Client: My starting design is a 72-residue minibinder against the bacterial ribonuclease VapC. How does it sit?

Target: MNVVDTSGWLAYFAGEPNAKHFAPALQTPQELVVPTVTLYEVFKVVLRESSESAALQAVAAMQKGTVVDLSPKLALAASKLSLQHALPMADAIILATAQAFEATLWTQDAHFKGLDGVKYVVKK

Starting binder: SAAEARLKDVVFKTLIFLAPYPDKYAKFLDIVQKYKGDSKKLAKETLAFLRQLHKEVPEKAAVQALIDELLQ

Predicted complex (target, then binder):
């Protein structure tokens, strides 16, 4: 099972230098878990930087994975991770979701560097 | 510029479109990364790629829309 954070999705859709690192996880949607907060963040960024048409297409592609909403249990777990690791709210929710599914979290966001269950690549 | 904004949008939509085509995604990604910072060459290579893609995939109308946007 895989979770890709917002940074990895944007690298993939924008063709950033690290896009090839994220491609295997994103091209295996049957093993892909997508926290709803990641849909929010990707949609917002693509809407700002391109168009609503592109943002809707991006979110449609993301929904080929299994979308997971923020439950009360995940919200409490995310709060603890946020304090423990000094994570912003969205990052903590994504990590909590990955841990709940025993998924590998793929990211280029330095906030996750060195955390258990995280495959971090330096943003080039 | 309006042409650079169109190119950025077409490249983005093309990468999204190619998600079900891993080999075609990798091929187009190589083009995007090779010509990053050279809008004229990237536009030319993107157009050539899209015209070939139009021949290779069943979603003819979707690919034609990308070509039409690029040539606006």
């Amino acid at each position: 099972m895989n979770v890709v954070d917002t940074s990895g999705w944007l690298a993939y859709f924008a063709g950033e230098p690290n896009a090839k690192h994220f491609a295997p996880a994103l091209q295996t949607p049957q093993e892909l878990v997508v926290p709803t907060v990641t849909l929010y963040e990707v949609f917002k960024v693509v809407l700002r930087e391109s168009s609503e048409s592109a943002a809707l297409q991006a979110v449609a592609a993301m929904q080929k994975g299994t979308v997971v909403d923020l439950s009360p249990k995940l919200a409490l777990a995310a709060s603890k991770l946020s304090l423990q690791h000094a994570l912003p709210m969205a990052d903590a929710i994504i990590l909590a979701t990955a841990q709940a599914f025993e998924a590998t979290l793929w990211t280029q966001d330095a906030h996750f560097k060195g955390l258990d269950g995280v495959k971090y690549v330096v943003k080039k | 510029s309006a042409a650079e904004a169109r190119l950025k949008d077409v490249v983005f939509k093309t990468l999204i479109f190619l998600a079900p085509y891993p080999d075609k995604y990798a091929k187009f990604l190589d083009i995007v990364q090779k010509y990053k910072g050279d809008s004229k060459k990237l536009a030319k290579e993107t157009l050539a790629f899209l015209r070939q893609l139009h021949k290779e995939v069943p979603e003819k109308a979707a690919v034609q829309a990308l070509i039409d946007e690029l040539l606006q």

Consultant: All structures and effects here are model predictions, untested by experiment. On binder helix 1, F12, L15 and I16 cover a largely nonpolar patch around target F13 and A14, while D9 hydrogen-bonds to target S50 and S51. On helix 2, Y25 lies against target Y12, L29 covers target G15, A19 and K20, and D30 forms a salt bridge with that lysine.

Client: Suppose Y25W+L29M is introduced into the binder. What happens to binding?

Consultant: Probably little change, so the start remains our baseline, the best design so far. W25 loses the tyrosine's hydrogen bond to the target Y12 backbone but spreads over target Y12, A19, K20 and A23. M29 keeps leucine's partners. Broader packing may offset the lost bond.

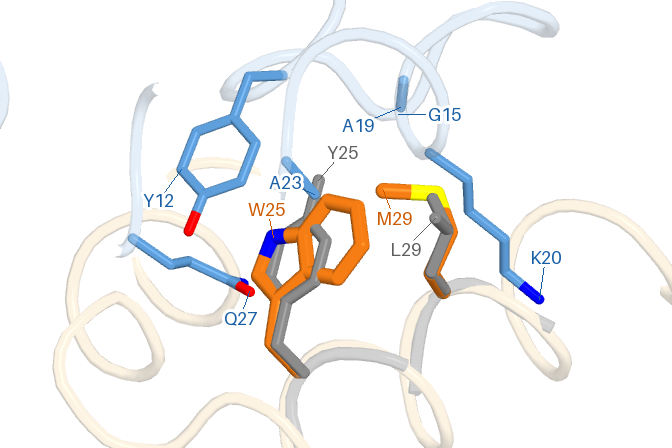
Y25W+L29M, with old side chains gray, new ones orange, and target residues including Y12, A19, K20 and A23 blue. These views use one predicted model apiece and draw its polar contacts as dashes; the discussion ignores those that don't recur across predictions.

Client: Could A43K give the binder a tighter hold?

Consultant: No, the predicted hold stays similar, and the baseline stands. Neither alanine nor lysine at this helix 3 position makes lasting contact with the target.

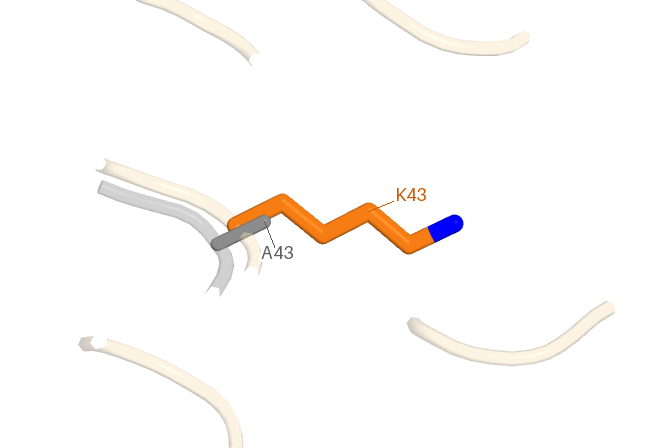
A43K, with no target residue near enough to draw.

Client: How does K13P+L29F affect the thermodynamic favourability of binding?

Consultant: It is predicted to drop sharply. In the baseline, K13 rests on target A54 and L29 on target G15, A19 and K20; the variant cannot be placed reliably. Proline may disrupt helix 1, but its effect cannot be separated from that of the bulkier phenylalanine.

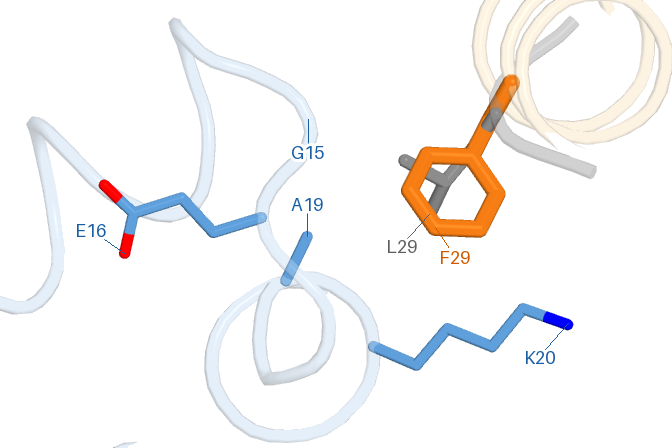
L29F near target G15, E16, A19 and K20.

Client: What is the expected outcome of L15Q relative to the baseline?

Consultant: Binding is likely impaired. Leucine on helix 1 touches target A14, whereas glutamine meets target F13 and hydrogen-bonds to the G15 backbone. That bond may not repay the cost of taking an amide out of water.

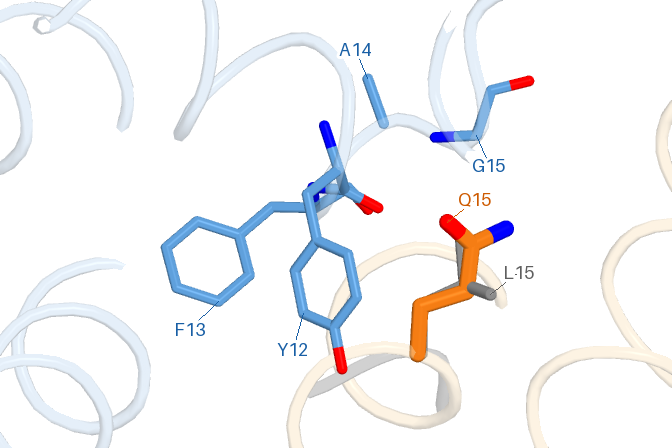
L15Q beside target Y12, F13, A14 and G15.

Client: In the model, does Y25L tighten or loosen the complex?

Consultant: It loosens the modelled complex. Leucine still touches target Y12 but cannot bond to its backbone, and a new salt bridge from binder K8 to target E49 does not make up the difference. Since the tryptophan variant tolerates losing that bond, a large aromatic surface may be what leucine lacks.

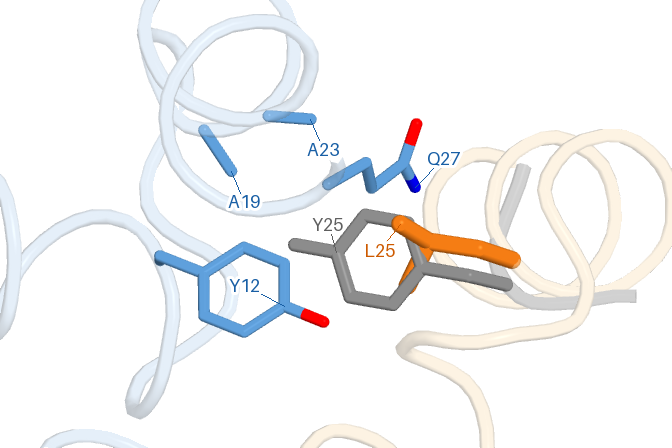
Y25L near target Y12, A19, A23 and Q27.

Client: Suppose we introduce P22R. What happens?

Consultant: Probably little change in binding, so proline stays. Arginine keeps this helix 2 position against target Q27 and adds a hydrogen bond to its backbone. Restraining such a flexible side chain may cancel the benefit.

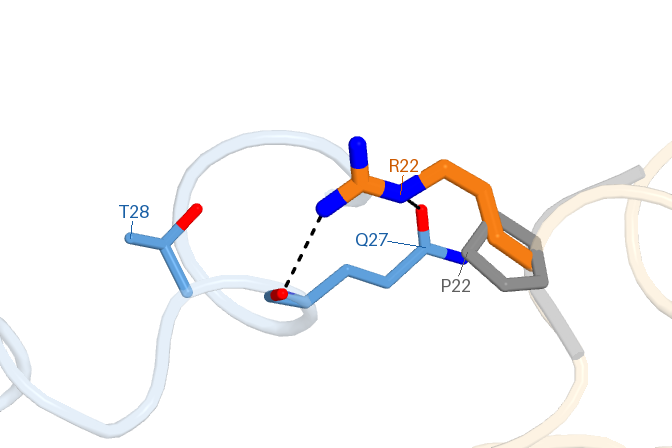
P22R beside target Q27 and T28.

Client: Could K36Y tighten the hold?

Consultant: Yes, the predicted hold is much tighter, and this becomes the baseline. The lysine, in a binder loop, only grazes target P17, and tyrosine finds no steady partner. The contacts do not explain the gain.

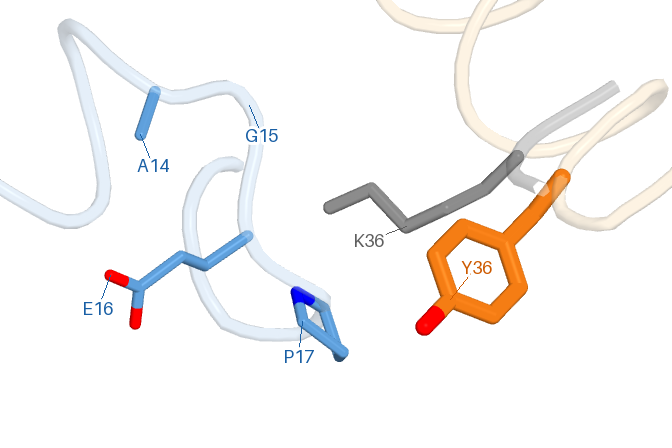
K36Y with target A14, G15, E16 and P17.

Client: How does I16V affect the favourability of binding?

Consultant: It falls steeply in the prediction. Valine meets the same target residues, F13, Q57 and A58, while binder F12 trades target S50 for A54. Being a carbon smaller, valine plausibly fills this largely nonpolar site less snugly.

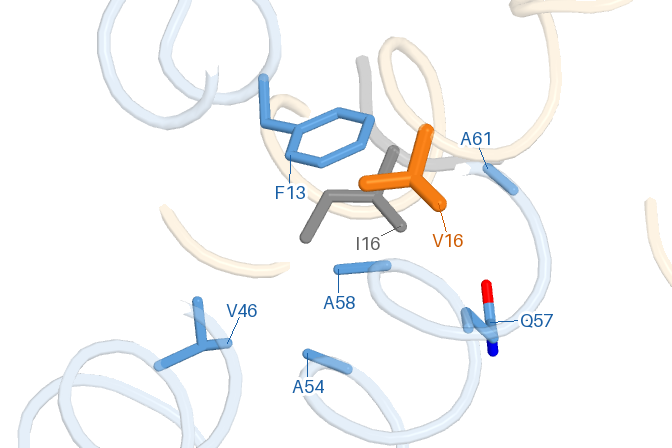
I16V among target F13, A54, Q57 and A58.

Client: What should I expect from D9Y+L15R+F17W against the baseline?

Consultant: Likely severely impaired binding, with no dependable bound arrangement. These helix 1 substitutions replace D9, which bonds to target S50; L15, which covers target F13 and A14; and F17, which skims target Q57. Added bulk and a charge at a nonpolar patch could both hurt, but no substitution is isolated.

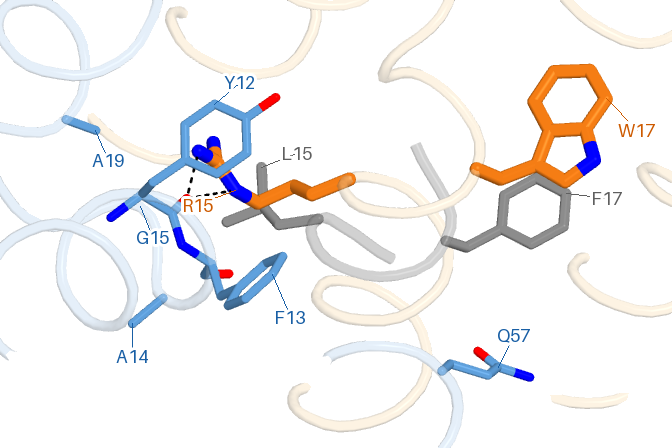
L15R+F17W near target F13, A14 and Q57.

Client: Does F12I+L15N tighten or loosen the modelled complex?

Consultant: It tightens it in the model, and both join the baseline. F12 spans target F13, A14, V46 and S50, while I12 keeps only F13. N15 gives up leucine's contact with target A14 but stays against F13 and hydrogen-bonds to its backbone. Binder K8 gains packing, a backbone hydrogen bond and a salt bridge with target E49, while binder D30 loses its bridge to target K20. The new polar contacts may outweigh the lost packing, though neither substitution can be credited alone.

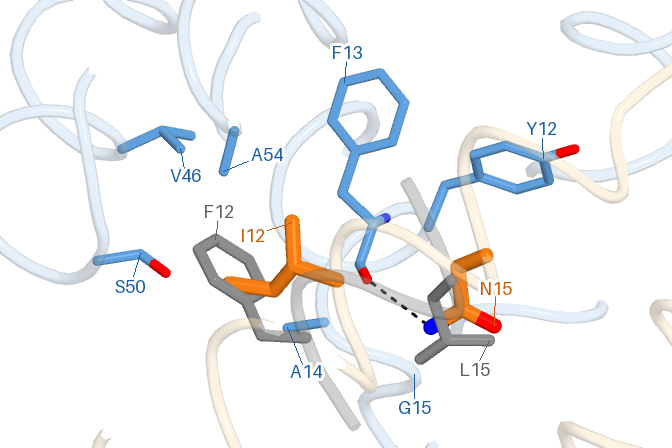
F12I+L15N with target F13, A14, V46 and S50.

Client: Suppose P22T+Y25L+Q33N goes in. What happens to binding?

Consultant: It probably weakens greatly. T22 only brushes target Q27, L25 loses the target Y12 backbone bond and A23 contact, and the shorter N33 no longer bonds to the backbone at target E16 and P17. Helix 2 seems less well seated, despite gains elsewhere that include binder D30's restored salt bridge.

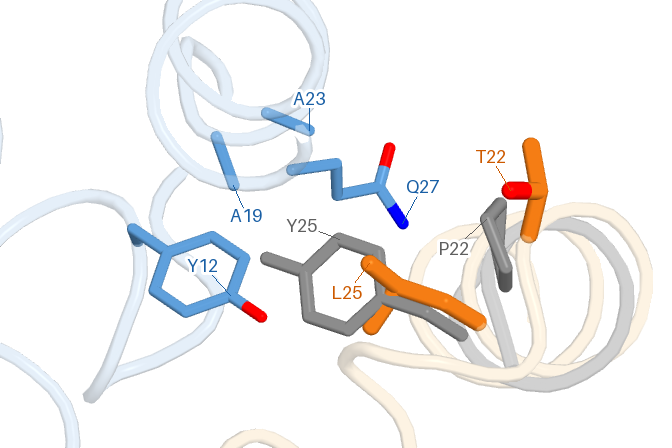
P22T+Y25L near target Y12, A23 and Q27.

Client: Could A19Q+Y36K+E45K give a tighter hold?

Consultant: Yes, a tighter hold is predicted, making this the baseline. Binder A19 on helix 1 scarcely reaches target Y12 and Q27, whereas the longer glutamine hydrogen-bonds to the target L26 backbone. The restored K36 grazes target P17, and position 45 on helix 3 has no steady partner either way. The new bond is a plausible but unisolated cause, and the contacts leave unclear why Y36 can now go.

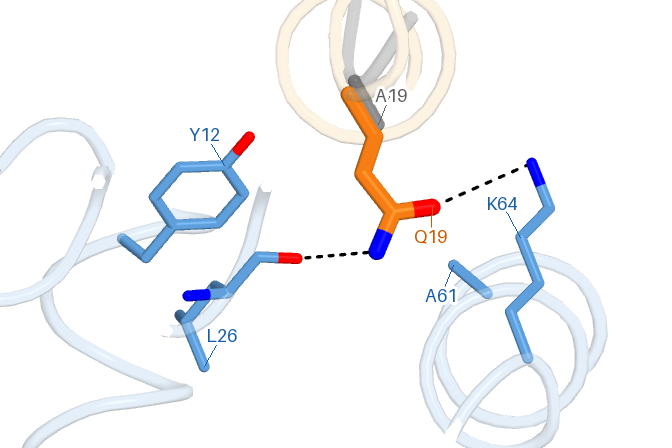
A19Q with target Y12, L26, A61 and K64.

Client: On this baseline, how does Y25L alone affect the favourability of binding?

Consultant: The computed favourability goes down. Leucine retains target Y12 packing but loses the backbone bond and A23, and binder L29 slips off target G15. Binder Q19, V32 and Q33 find new contacts, apparently too little to replace the ring.

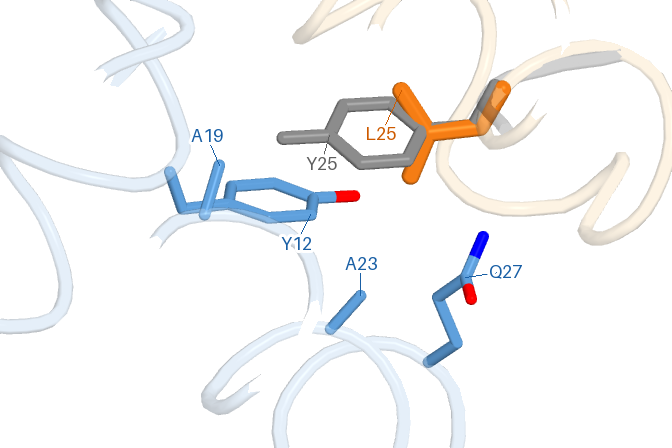
Y25L beside target Y12, A19, A23 and Q27.

Client: What is expected of K13N+Q19G+Y25L relative to the baseline?

Consultant: Binding is likely much impaired. N13 loses lysine's hydrogen bond to target S53 and its packing against S53 and A54. G19 bonds through its backbone to target Q27, replacing glutamine's link to L26, and L25 again keeps only target Y12. The drop exceeds that for Y25L alone, suggesting the helix 1 substitutions add harm.

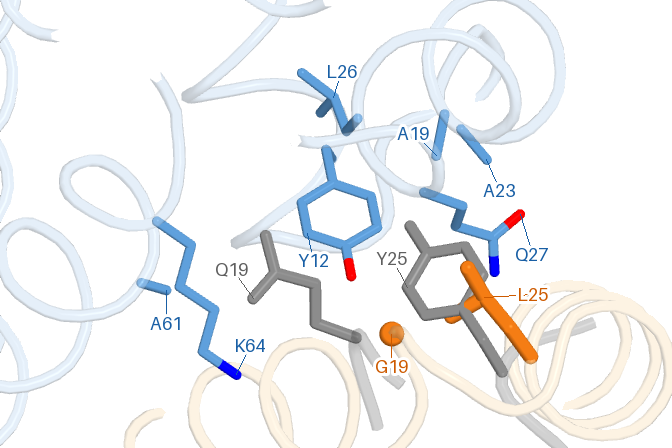
Q19G+Y25L near target Y12, A23, L26 and Q27.

Client: In the model, does K8H+N15V+L29V tighten or loosen the complex?

Consultant: It loosens the modelled complex. H8 keeps the bond to the target E49 backbone but leans on S50 instead. V15 touches target Y12 and F13 without asparagine's hydrogen bond, and binder I12 loses F13. V29 reaches target G15 but no longer A19 or K20. Both the missing amide and the shorter reach could contribute.

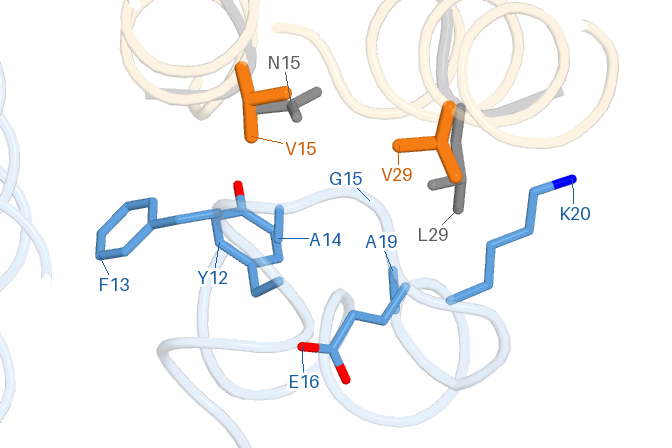
N15V+L29V with target Y12, F13, G15, A19 and K20.

Client: Suppose I12L+L29R+K36L is introduced. What happens?

Consultant: Binding probably weakens a great deal. L12 adds target V46 to its F13 contact, R29 keeps target A19 and K20 but loses G15, and L36 loses the faint touch on target P17. Arginine beside target K20 may be repelled by the like charge, though the other substitutions could share the blame.

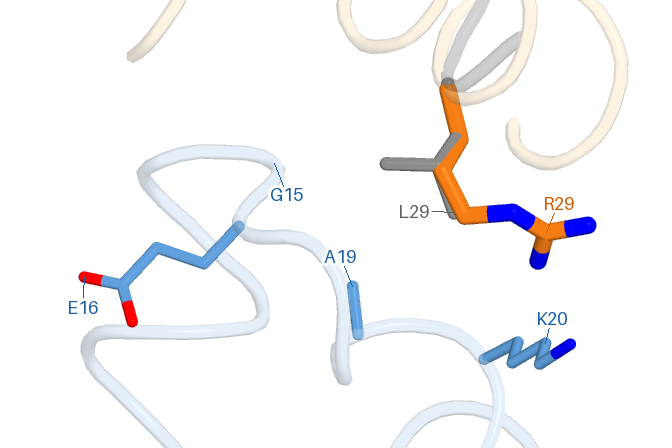
L29R near target G15, E16, A19 and K20.

Client: Which design comes out best overall?

Consultant: The one carrying F12I+L15N+A19Q+E45K, with position 36 back to lysine. It is predicted to bind far better than the start, with a confidently modelled interface.

Final binder: SAAEARLKDVVIKTNIFLQPYPDKYAKFLDIVQKYKGDSKKLAKKTLAFLRQLHKEVPEKAAVQALIDELLQ

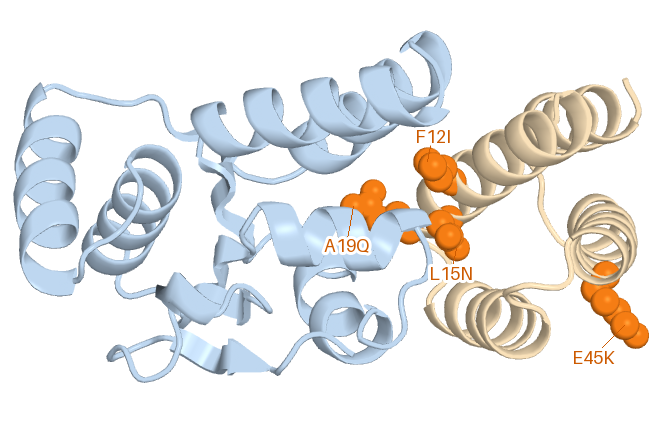
The final complex, with the target pale blue, the binder pale orange and side chains that differ from the start as orange spheres.

Client: What does this target want from a binder?

Consultant: The predictions favor close nonpolar packing surrounded by hydrogen bonds to the target's backbone. The clearest evidence is for binder I16, against target F13, Q57 and A58, and a large aromatic at binder position 25, against target Y12 and A23. Combined variants suggest leucine or methionine at 29, isoleucine at 12 paired with asparagine at 15, and glutamines at 19 and 33 to reach the target backbone at L26 and E16. Binder K8, D9 and K13 supply polar contacts along target E49 to S53, and binder D30 pairs with target K20.

The predictions disfavor valine at 16, leucine at 25 and glutamine at 15. Less certainly, they argue against proline within helix 1 and arginine at 15 or 29. An added hydrogen bond alone, as L15Q and P22R show, does not ensure better predicted binding.